Side-chain swaps in a minibinder designed against a probable inosine/xanthosine triphosphatase

The target is a probable inosine/xanthosine triphosphatase from Bacillaceae.

Target sequence: MKIAIGTKNPTKVNAVKAAFASHLPGEFRSINVPSHVSAQPLTDDETMTGAINRAKNALEAEEADIGVGLEGGLIKTEHGYFLCNWGALICKQMKPIVAGGARIIVPDEIGRDVFNGTELGDVMDQYVKKHNVRHHQGAIGIFTNGLVDRTEMFTQLSRLLVGQYLYQKKIKKQL

Starting minibinder sequence: MKDNFDSDEEAFEYAYERLKEQGLPPEMAKYQEERLKEIQKAVKKARREGSKETGSEAVRKFFRADNPYL

A model of the two together, with the target as the first chain:
């Protein structure tokens, strides 16, 4: 079985491999592919579309059996600005599998600047300097005081994808 | 972020320094440096071919995409 991952980002690649390897025997291939959405998605729908597009493009580019896409973004709600993450698993002859990852609130100053068009990396770099925060694994790591880092976040999301895949395969096999 | 630079070289010097300041884990730092090097090479090629795309624009796009915080 060939499993294509729609990014070469090592944190995301390692998370997908860690979640899948003990459940799906196969070869992992990583490839950077376009999301066809903003590089910095600002809604759940946009972020979800990005994940799906990466999964589809990876599947096609590697001629794989499974394509996987992960996409991060920010959302604005009545309760504040939230980090969001979406994953997708595409397999021929199955409906797309989609799962939402962790949601955490981010400081209003970050959300306002990002939604006013300032680049998230710049906003976060300045925030880290201003508050003298320690070395981090992403926004999730900073805002959870290191209790959850990017690796753990993407691994949990990837487990949701492979878990749903295994469940759907199990049910389909019984029919 | 500094939005405009006097030259492509200045833009990429800023980008490399900003990456160092992020203090990324070694594997992520290597990945991002390789991405930046590829973009720098592409900008140099595009300039030789008469493109108006600037190093400032390329650096902005680099940091916006695949940033280490998401």
């Amino acid at each position: 079985m060939k499993i294509a991952i729609g990014t070469k980002n090592p944190t995301k690649v390692n998370a997908v491999k860690a979640a899948f390897a003990s459940h799906l025997p196969g070869e992992f291939r990583s490839i950077n592919v376009p999301s066809h959405v903003s590089a910095q998605p600002l809604t759940d729908d946009e972020t979800m579309t990005g994940a799906i597009n990466r999964a589809k493009n990876a599947l096609e580019a590697e001629e794989a059996d499974i394509g996987v896409g992960l996409e991060g973004g920010l959302i604005k709600t009545e309760h504040g600005y939230f980090l969001c993450n979406w994953g997708a698993l595409i397999c021929k002859q199955m409906k797309p599998i989609v799962a939402g990852g962790a949601r955490i609130i981010v400081p209003d100053e970050i959300g306002r600047d990002v939604f006013n068009g300032t680049e998230l990396g710049d906003v976060m770099d300045q925030y880290v300097k201003k508050h003298n925060v320690r070395h981090h694994q992403g926004a999730i790591g900073i805002f959870t005081n290191g209790l959850v880092d990017r690796t753990e976040m993407f691994t949990q999301l990837s487990r949701l994808l492979v878990g749903q895949y295994l469940y759907q395969k199990k049910i389909k096999k019984q029919l | 972020m500094k939005d405009n630079f006097d030259s492509d070289e200045e833009a990429f010097e800023y980008a490399y320094e900003r990456l160092k300041e992020q203090g990324l884990p070694p594997e992520m730092a290597k990945y991002q440096e390789e991405r930046l090097k590829e973009i720098q090479k592409a900008v140099k090629k595009a300039r030789r071919e008469g493109s108006k795309e600037t190093g400032s624009e390329a650096v902005r796009k680099f940091f916006r995409a695949d940033n280490p915080y998401l």

The structures and binding effects described here are a prediction model's estimates, presumably reasonable ones, and none has been measured.

Round 1 makes the swap L70F at the binder's C-terminus, and predicted binding is essentially unchanged. Leu70 rests against the target's Gly72, Gly73 and Leu120. Phe70 keeps these partners, reaches the target's Gln40 and Leu83, and makes a backbone hydrogen bond to its Arg150. The site seems to accept either hydrophobic side chain without rewarding the larger one. The starting design remains the parent.

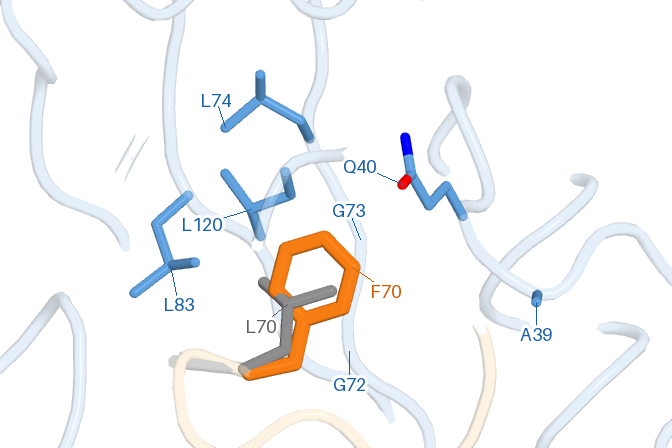
L70F near the target's Gly72, Gly73, Leu83 and Leu120, with the old side chain in gray, the new one in orange and target residues in blue. The close-ups each come from a single predicted structure, whose polar contacts are dashed; some don't hold up in repeat predictions, and the text doesn't count them.

Round 2 pairs L24Y with N67V, and the variant is predicted to bind worse. Both positions lie in binder loops, Leu24 grazing the target's His136 and Asn67 its Leu120 and Arg150. The variant cannot be placed reliably on the target, so contacts offer no explanation, and both swaps are dropped.

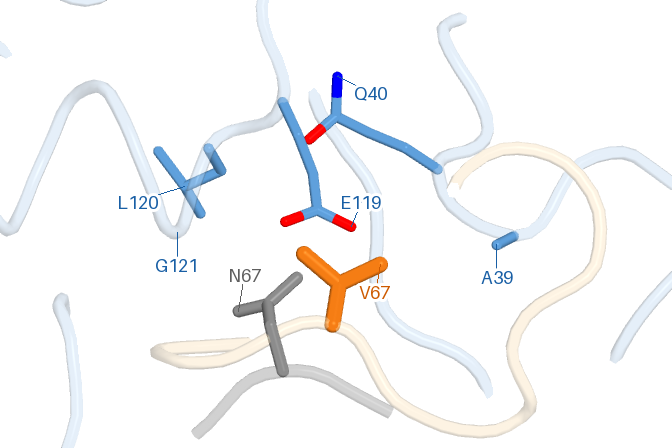
N67V beside the target's Gln40, Leu120 and Gly121.

In round 3, Q22M and G23D leave computed binding about level. Gln22, in the binder's first helix, hydrogen-bonds to the target's Asp125, and the backbone of neighboring Gly23 bonds to the target's His135. Met22 only brushes those residues, and Asp23 has no lasting contact. The lost bonds carry no evident net cost, but neither swap is kept.

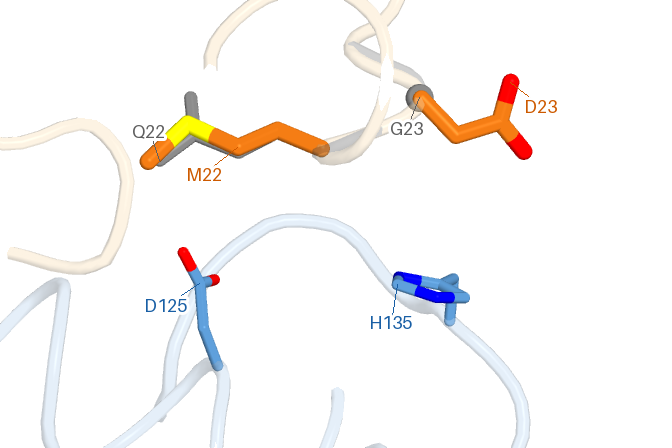
Q22M and G23D with the target's Asp125 and His135.

With E21R and Q22V in round 4, predicted binding is weaker. Neither Glu21 nor Arg21 in the binder's first helix holds a steady contact. Val22 cannot supply the side-chain hydrogen bond that Gln22 gives the target's Asp125, and instead lies against the target's His36. This suggests that the binder has shifted, though either swap could be responsible. The parent stands.

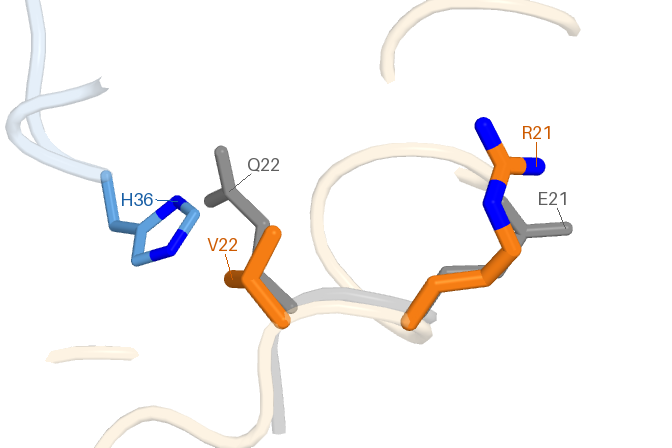
Q22V and E21R near the target's His36, with the old binder laid onto the new pose.

Round 5 combines M1K, E27F and Y69K, and computed binding goes down sharply. In the parent, Met1 touches the target's Asp122, while Glu27 in the second helix lies on the target's Pro10 and hydrogen-bonds to its Asn14. Tyr69, in the binder's tail, nestles among the target's Gly121, Met124, Gly138 and Ile142, hydrogen-bonds to its Asp125, and pairs backbone to backbone with its Ala139. Lysine is probably a poor fit for that largely nonpolar site, but the variant has no dependable pose and three contacting residues change at once. All three swaps are discarded.

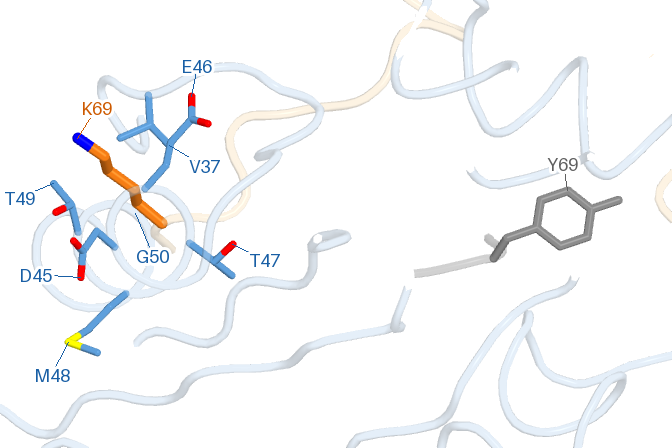
Y69K with the variant laid onto the parent's pose, showing the target's Val37 and Asp45 through Gly50.

Round 6 introduces A65E alone, and predicted binding is much stronger. Position 65, in the loop after the binder's third helix, only skims the target's Ala39 as either residue, so its own contacts do not explain the gain. Elsewhere, the binder's Arg18 adds a salt bridge to the target's Asp122, Pro25 settles against the target's Gln137, and Arg64 meets the target's Ala39. The glutamate may act indirectly on how the binder sits. This variant becomes the parent.

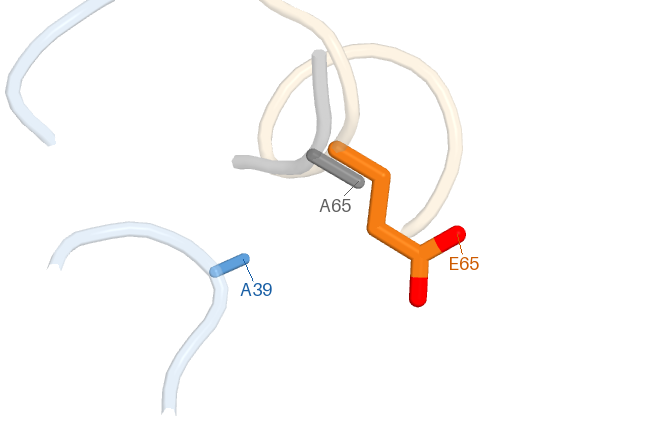
A65E next to the target's Ala39.

M28E, in round 7, is computed to be roughly neutral. Met28, in the binder's second helix, lies against the target's Asn9 and Pro10. Glu28 instead hydrogen-bonds to the target's Asn9 and Thr11 and forms a salt bridge with its Arg150. An acid suits these polar partners, but the new bonds may only offset the lost packing and the cost of shedding water from a charged group. The parent is unchanged.

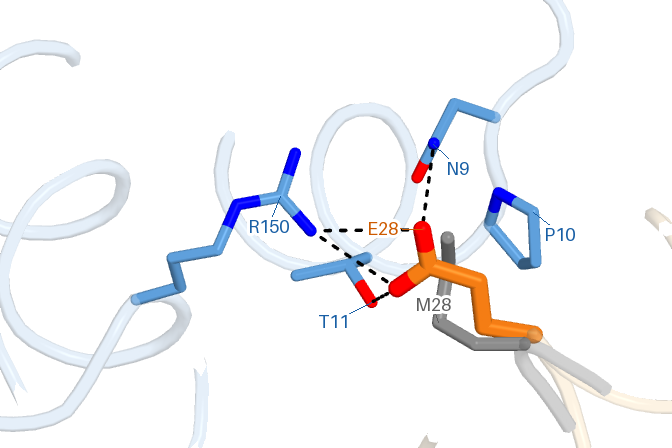
M28E among the target's Asn9, Pro10, Thr11 and Arg150.

Round 8 tries M28E together with Q22R, and the pair is computed to be favorable. Glu28 makes the same bonds as in round 7. Arg22 turns the glutamine's hydrogen bond with the target's Asp125 into a salt bridge and keeps a backbone bond to the target's His135. Since M28E alone makes little difference to this parent, the added positive charge facing Asp125 probably tips the balance, although it may need Glu28 to do so. Both swaps are carried forward.

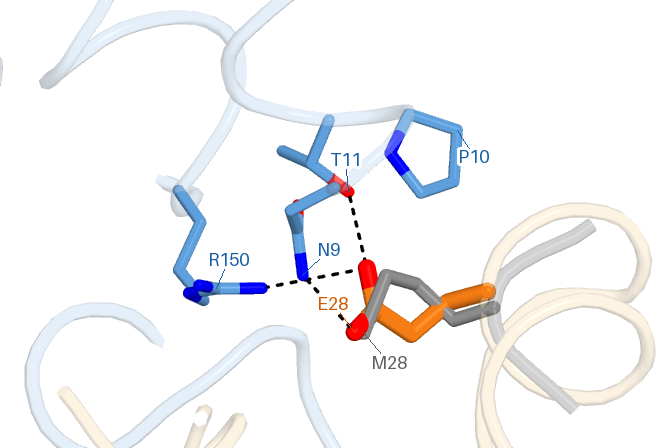
M28E with the target's Asn9, Pro10, Thr11 and Arg150.

Round 9 brings together E28D, N67L and Y69K, and the design is predicted to bind far worse. Aspartate has less reach than the binder's Glu28, which spans the target's Asn9, Thr11 and Arg150. Leucine replaces the lightly contacting Asn67, and lysine again removes the Tyr69 ring. No trustworthy pose emerges. Y69K is shared with round 5, which casts suspicion on it without isolating it, and the parent is retained.

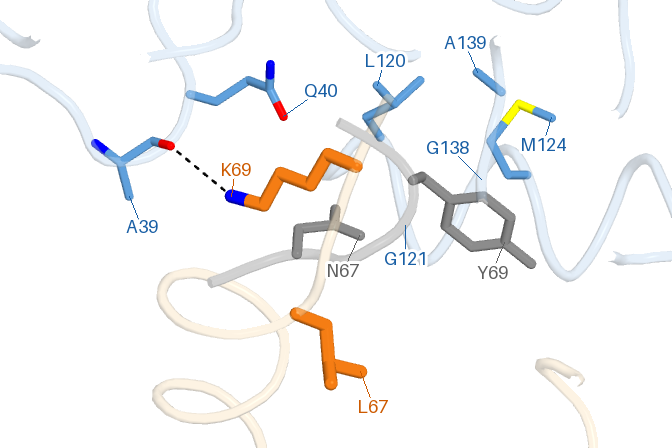
Y69K and N67L near the target's Leu120, Gly121, Met124 and Ala139.

In round 10, E9D has no appreciable effect on predicted binding. The swap shortens an acidic side chain in the binder's first helix that makes no steady target contact in either form. It is not adopted.

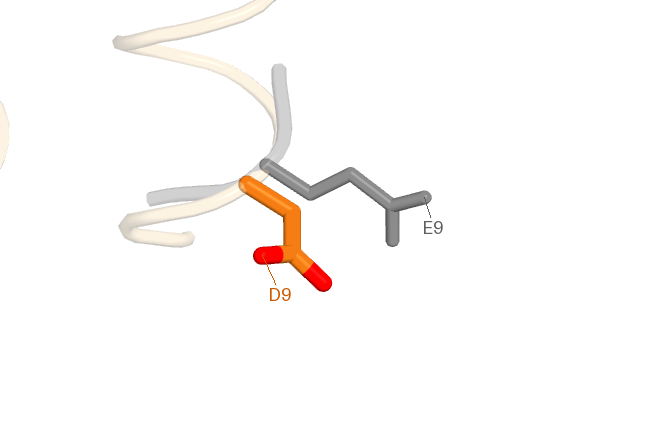
E9D, with no target residue close enough to draw.

Round 11 tests D3K, and computed binding holds steady. This reverses a charge in the binder's N-terminal loop, where neither residue engages the target, so the parent keeps Asp3.

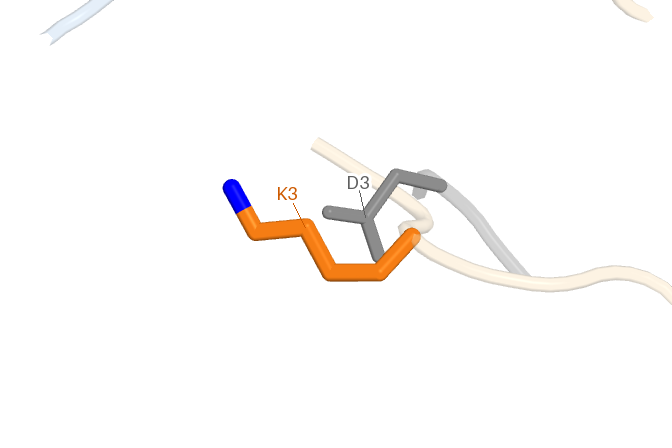
D3K, with no target residue near enough to show.

Round 12 repeats D3K and adds P25A, with predicted binding again about the same. Lys3 stays clear of the target. Ala25, in the loop between the binder's first two helices, brushes the target's Gln137 just as Pro25 does in the parent. The proline's rigidity appears dispensable, but neither swap is retained.

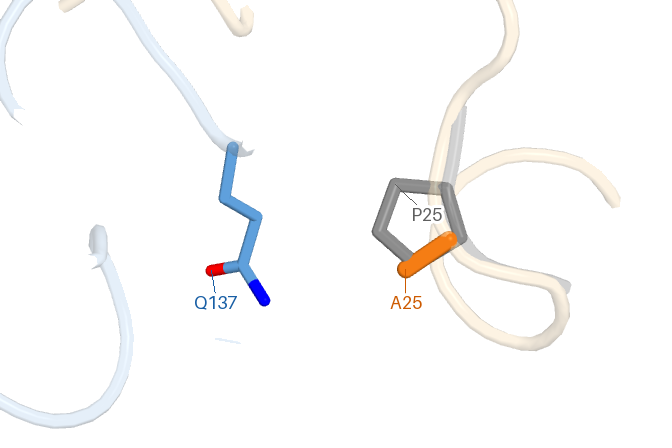
P25A beside the target's Gln137.

E21A and K41A, in round 13, are computed to be neither favorable nor unfavorable. The binder's Glu21 makes a backbone hydrogen bond to the target's His135 that Ala21 lacks, and position 41 in the second helix is out of contact throughout. Neither charged side chain seems essential, and the parent stays as it is.

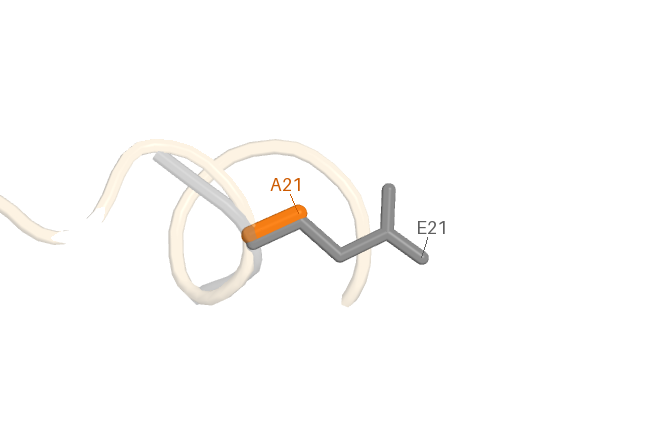
E21A, with no target residue within drawing range.

Round 14 combines D6K, Y16R and N67S, and computed binding goes up. Binder positions 6 and 16, in the N-terminal loop and first helix, have no steady contacts before or after. Like the asparagine it replaces, Ser67 touches the target only lightly, now at Gln40 and Arg150. The binder's Arg18 gains a salt bridge to the target's Glu119, and Met1 and Arg64 gain backbone hydrogen bonds to the target's Asp122 and Gln40, respectively. Meanwhile Arg64 leaves the target's Ala39, and Tyr69 stops packing on its Asp125 but keeps the hydrogen bond. Added positive charge may suit this acidic patch, or the smaller serine may let the tail settle. The effects cannot be separated, and all three swaps pass into the new parent.

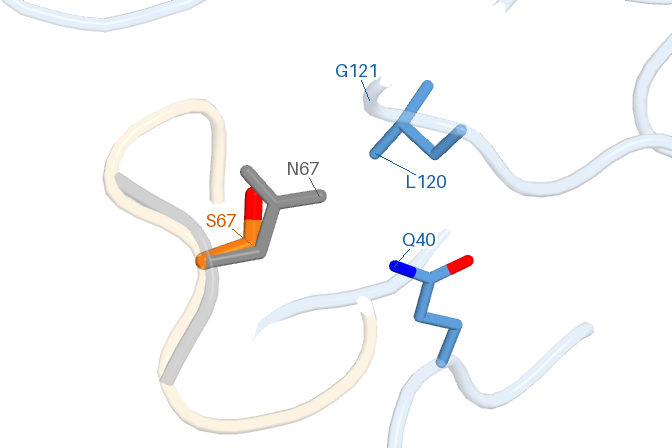
N67S near the target's Gln40, Leu120 and Gly121.

With Y31W and Y69N in round 15, predicted binding is much weaker. Trp31, in the binder's second helix, covers the target's Lys8, Asn9 and Pro10 as Tyr31 does. Asn69 keeps the backbone bond to the target's Ala139 and touches its Leu120, but gives up the packing on Gly121, Met124 and Ile142 and the hydrogen bond to Asp125. The binder's Arg64 also loses the target's Gln40. The small polar residue at 69 is the likelier cause, though Trp31 is not tested separately. Both are set aside.

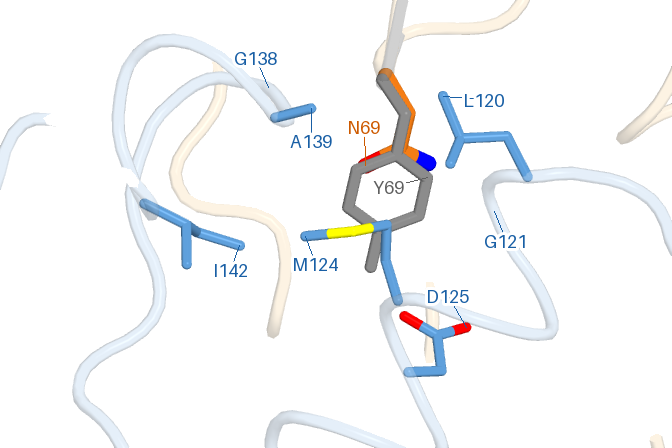
Y69N among the target's Gly121, Met124, Asp125, Ala139 and Ile142.

Round 16 makes R22L, V59M and Y69W, a set computed to be strongly unfavorable. Leu22 loses the salt bridge to the target's Asp125 and merely grazes its His135. Trp69 still packs against the target's Met124 and Ile142, but lacks the tyrosine hydroxyl and makes no bond to Asp125. Position 59, in the binder's third helix, stays out of contact. Losing both of these links to Asp125 plausibly hurts, as may the loss of the binder's Arg18 bridge to the target's Glu119. The parent is kept.

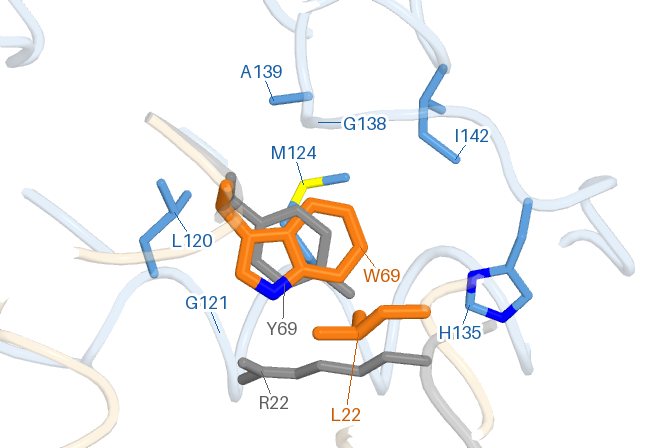
Y69W and R22L with the target's Met124, His135, Ala139 and Ile142.

In round 17, R22M, G23D and S56P give a design predicted to bind far worse. Met22 cannot keep the salt bridge to the target's Asp125, and Asp23, like Gly23 in the parent, only skims the target's His135. Pro56 makes no contact but could distort the binder's third helix, and the binder's Arg64 and Leu70 both lose the target's Gln40. Met22 and Asp23 are tolerated in round 3, where there is no arginine to lose, so the missing charge, the proline or both may account for the drop. None is adopted.

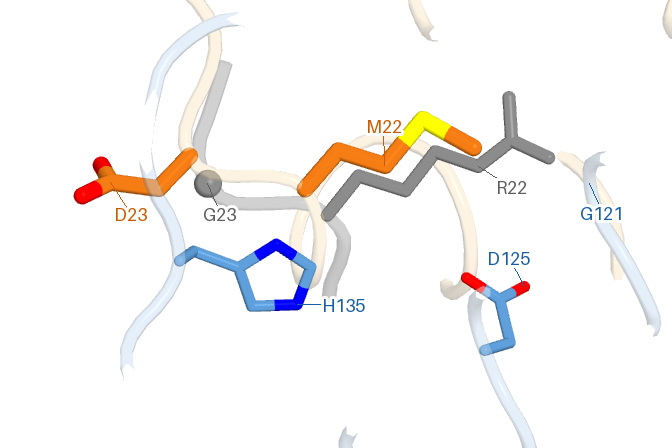
R22M and G23D near the target's Gly121, Asp125 and His135.

The best design overall comes from round 14 and carries D6K, Y16R, Q22R, M28E, A65E and N67S. Its interface is modelled with confidence, and it is predicted to bind far better than the starting design.

Final sequence: MKDNFKSDEEAFEYARERLKERGLPPEEAKYQEERLKEIQKAVKKARREGSKETGSEAVRKFFREDSPYL

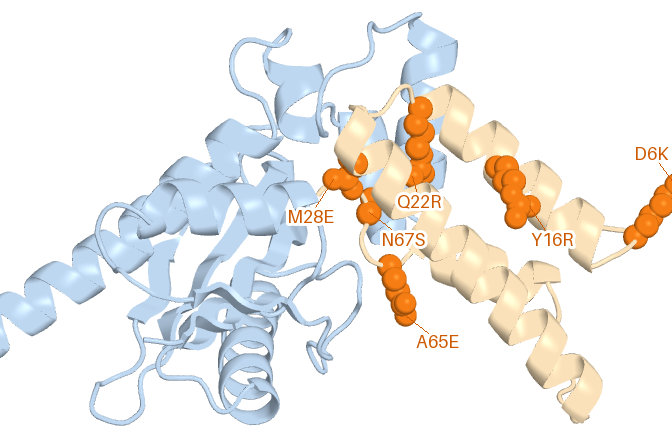
The whole final complex, with the target in pale blue, the binder in pale orange and side chains that differ from the start as orange spheres.

The predictions favor a binder that meets the target's acidic Glu119, Asp122 and Asp125 with arginines at positions 18 and 22. They favor tyrosine at binder position 69, whose ring packs against the target's Gly121, Met124 and Ile142 while its hydroxyl can reach Asp125, followed by leucine or phenylalanine over the target's Gly72, Gly73 and Leu120. Along the target's Lys8 to Asn14 stretch, the best design uses the binder's Tyr31 for packing and Glu27 and Glu28 for hydrogen bonds. Glu28 also pairs with the target's Arg150, although methionine does about as well when that swap is tested alone. Glutamate at binder position 65 gives the largest predicted gain despite minimal direct contact, while positions 3, 9, 25 and 41 tolerate the swaps tried.

The changes to avoid, on evidence from combined swaps only, are replacing the binder's Tyr69 with lysine, asparagine or tryptophan, trading Arg22 for a nonpolar residue, and perhaps placing a large nonpolar residue or valine at 67, or proline within the third helix.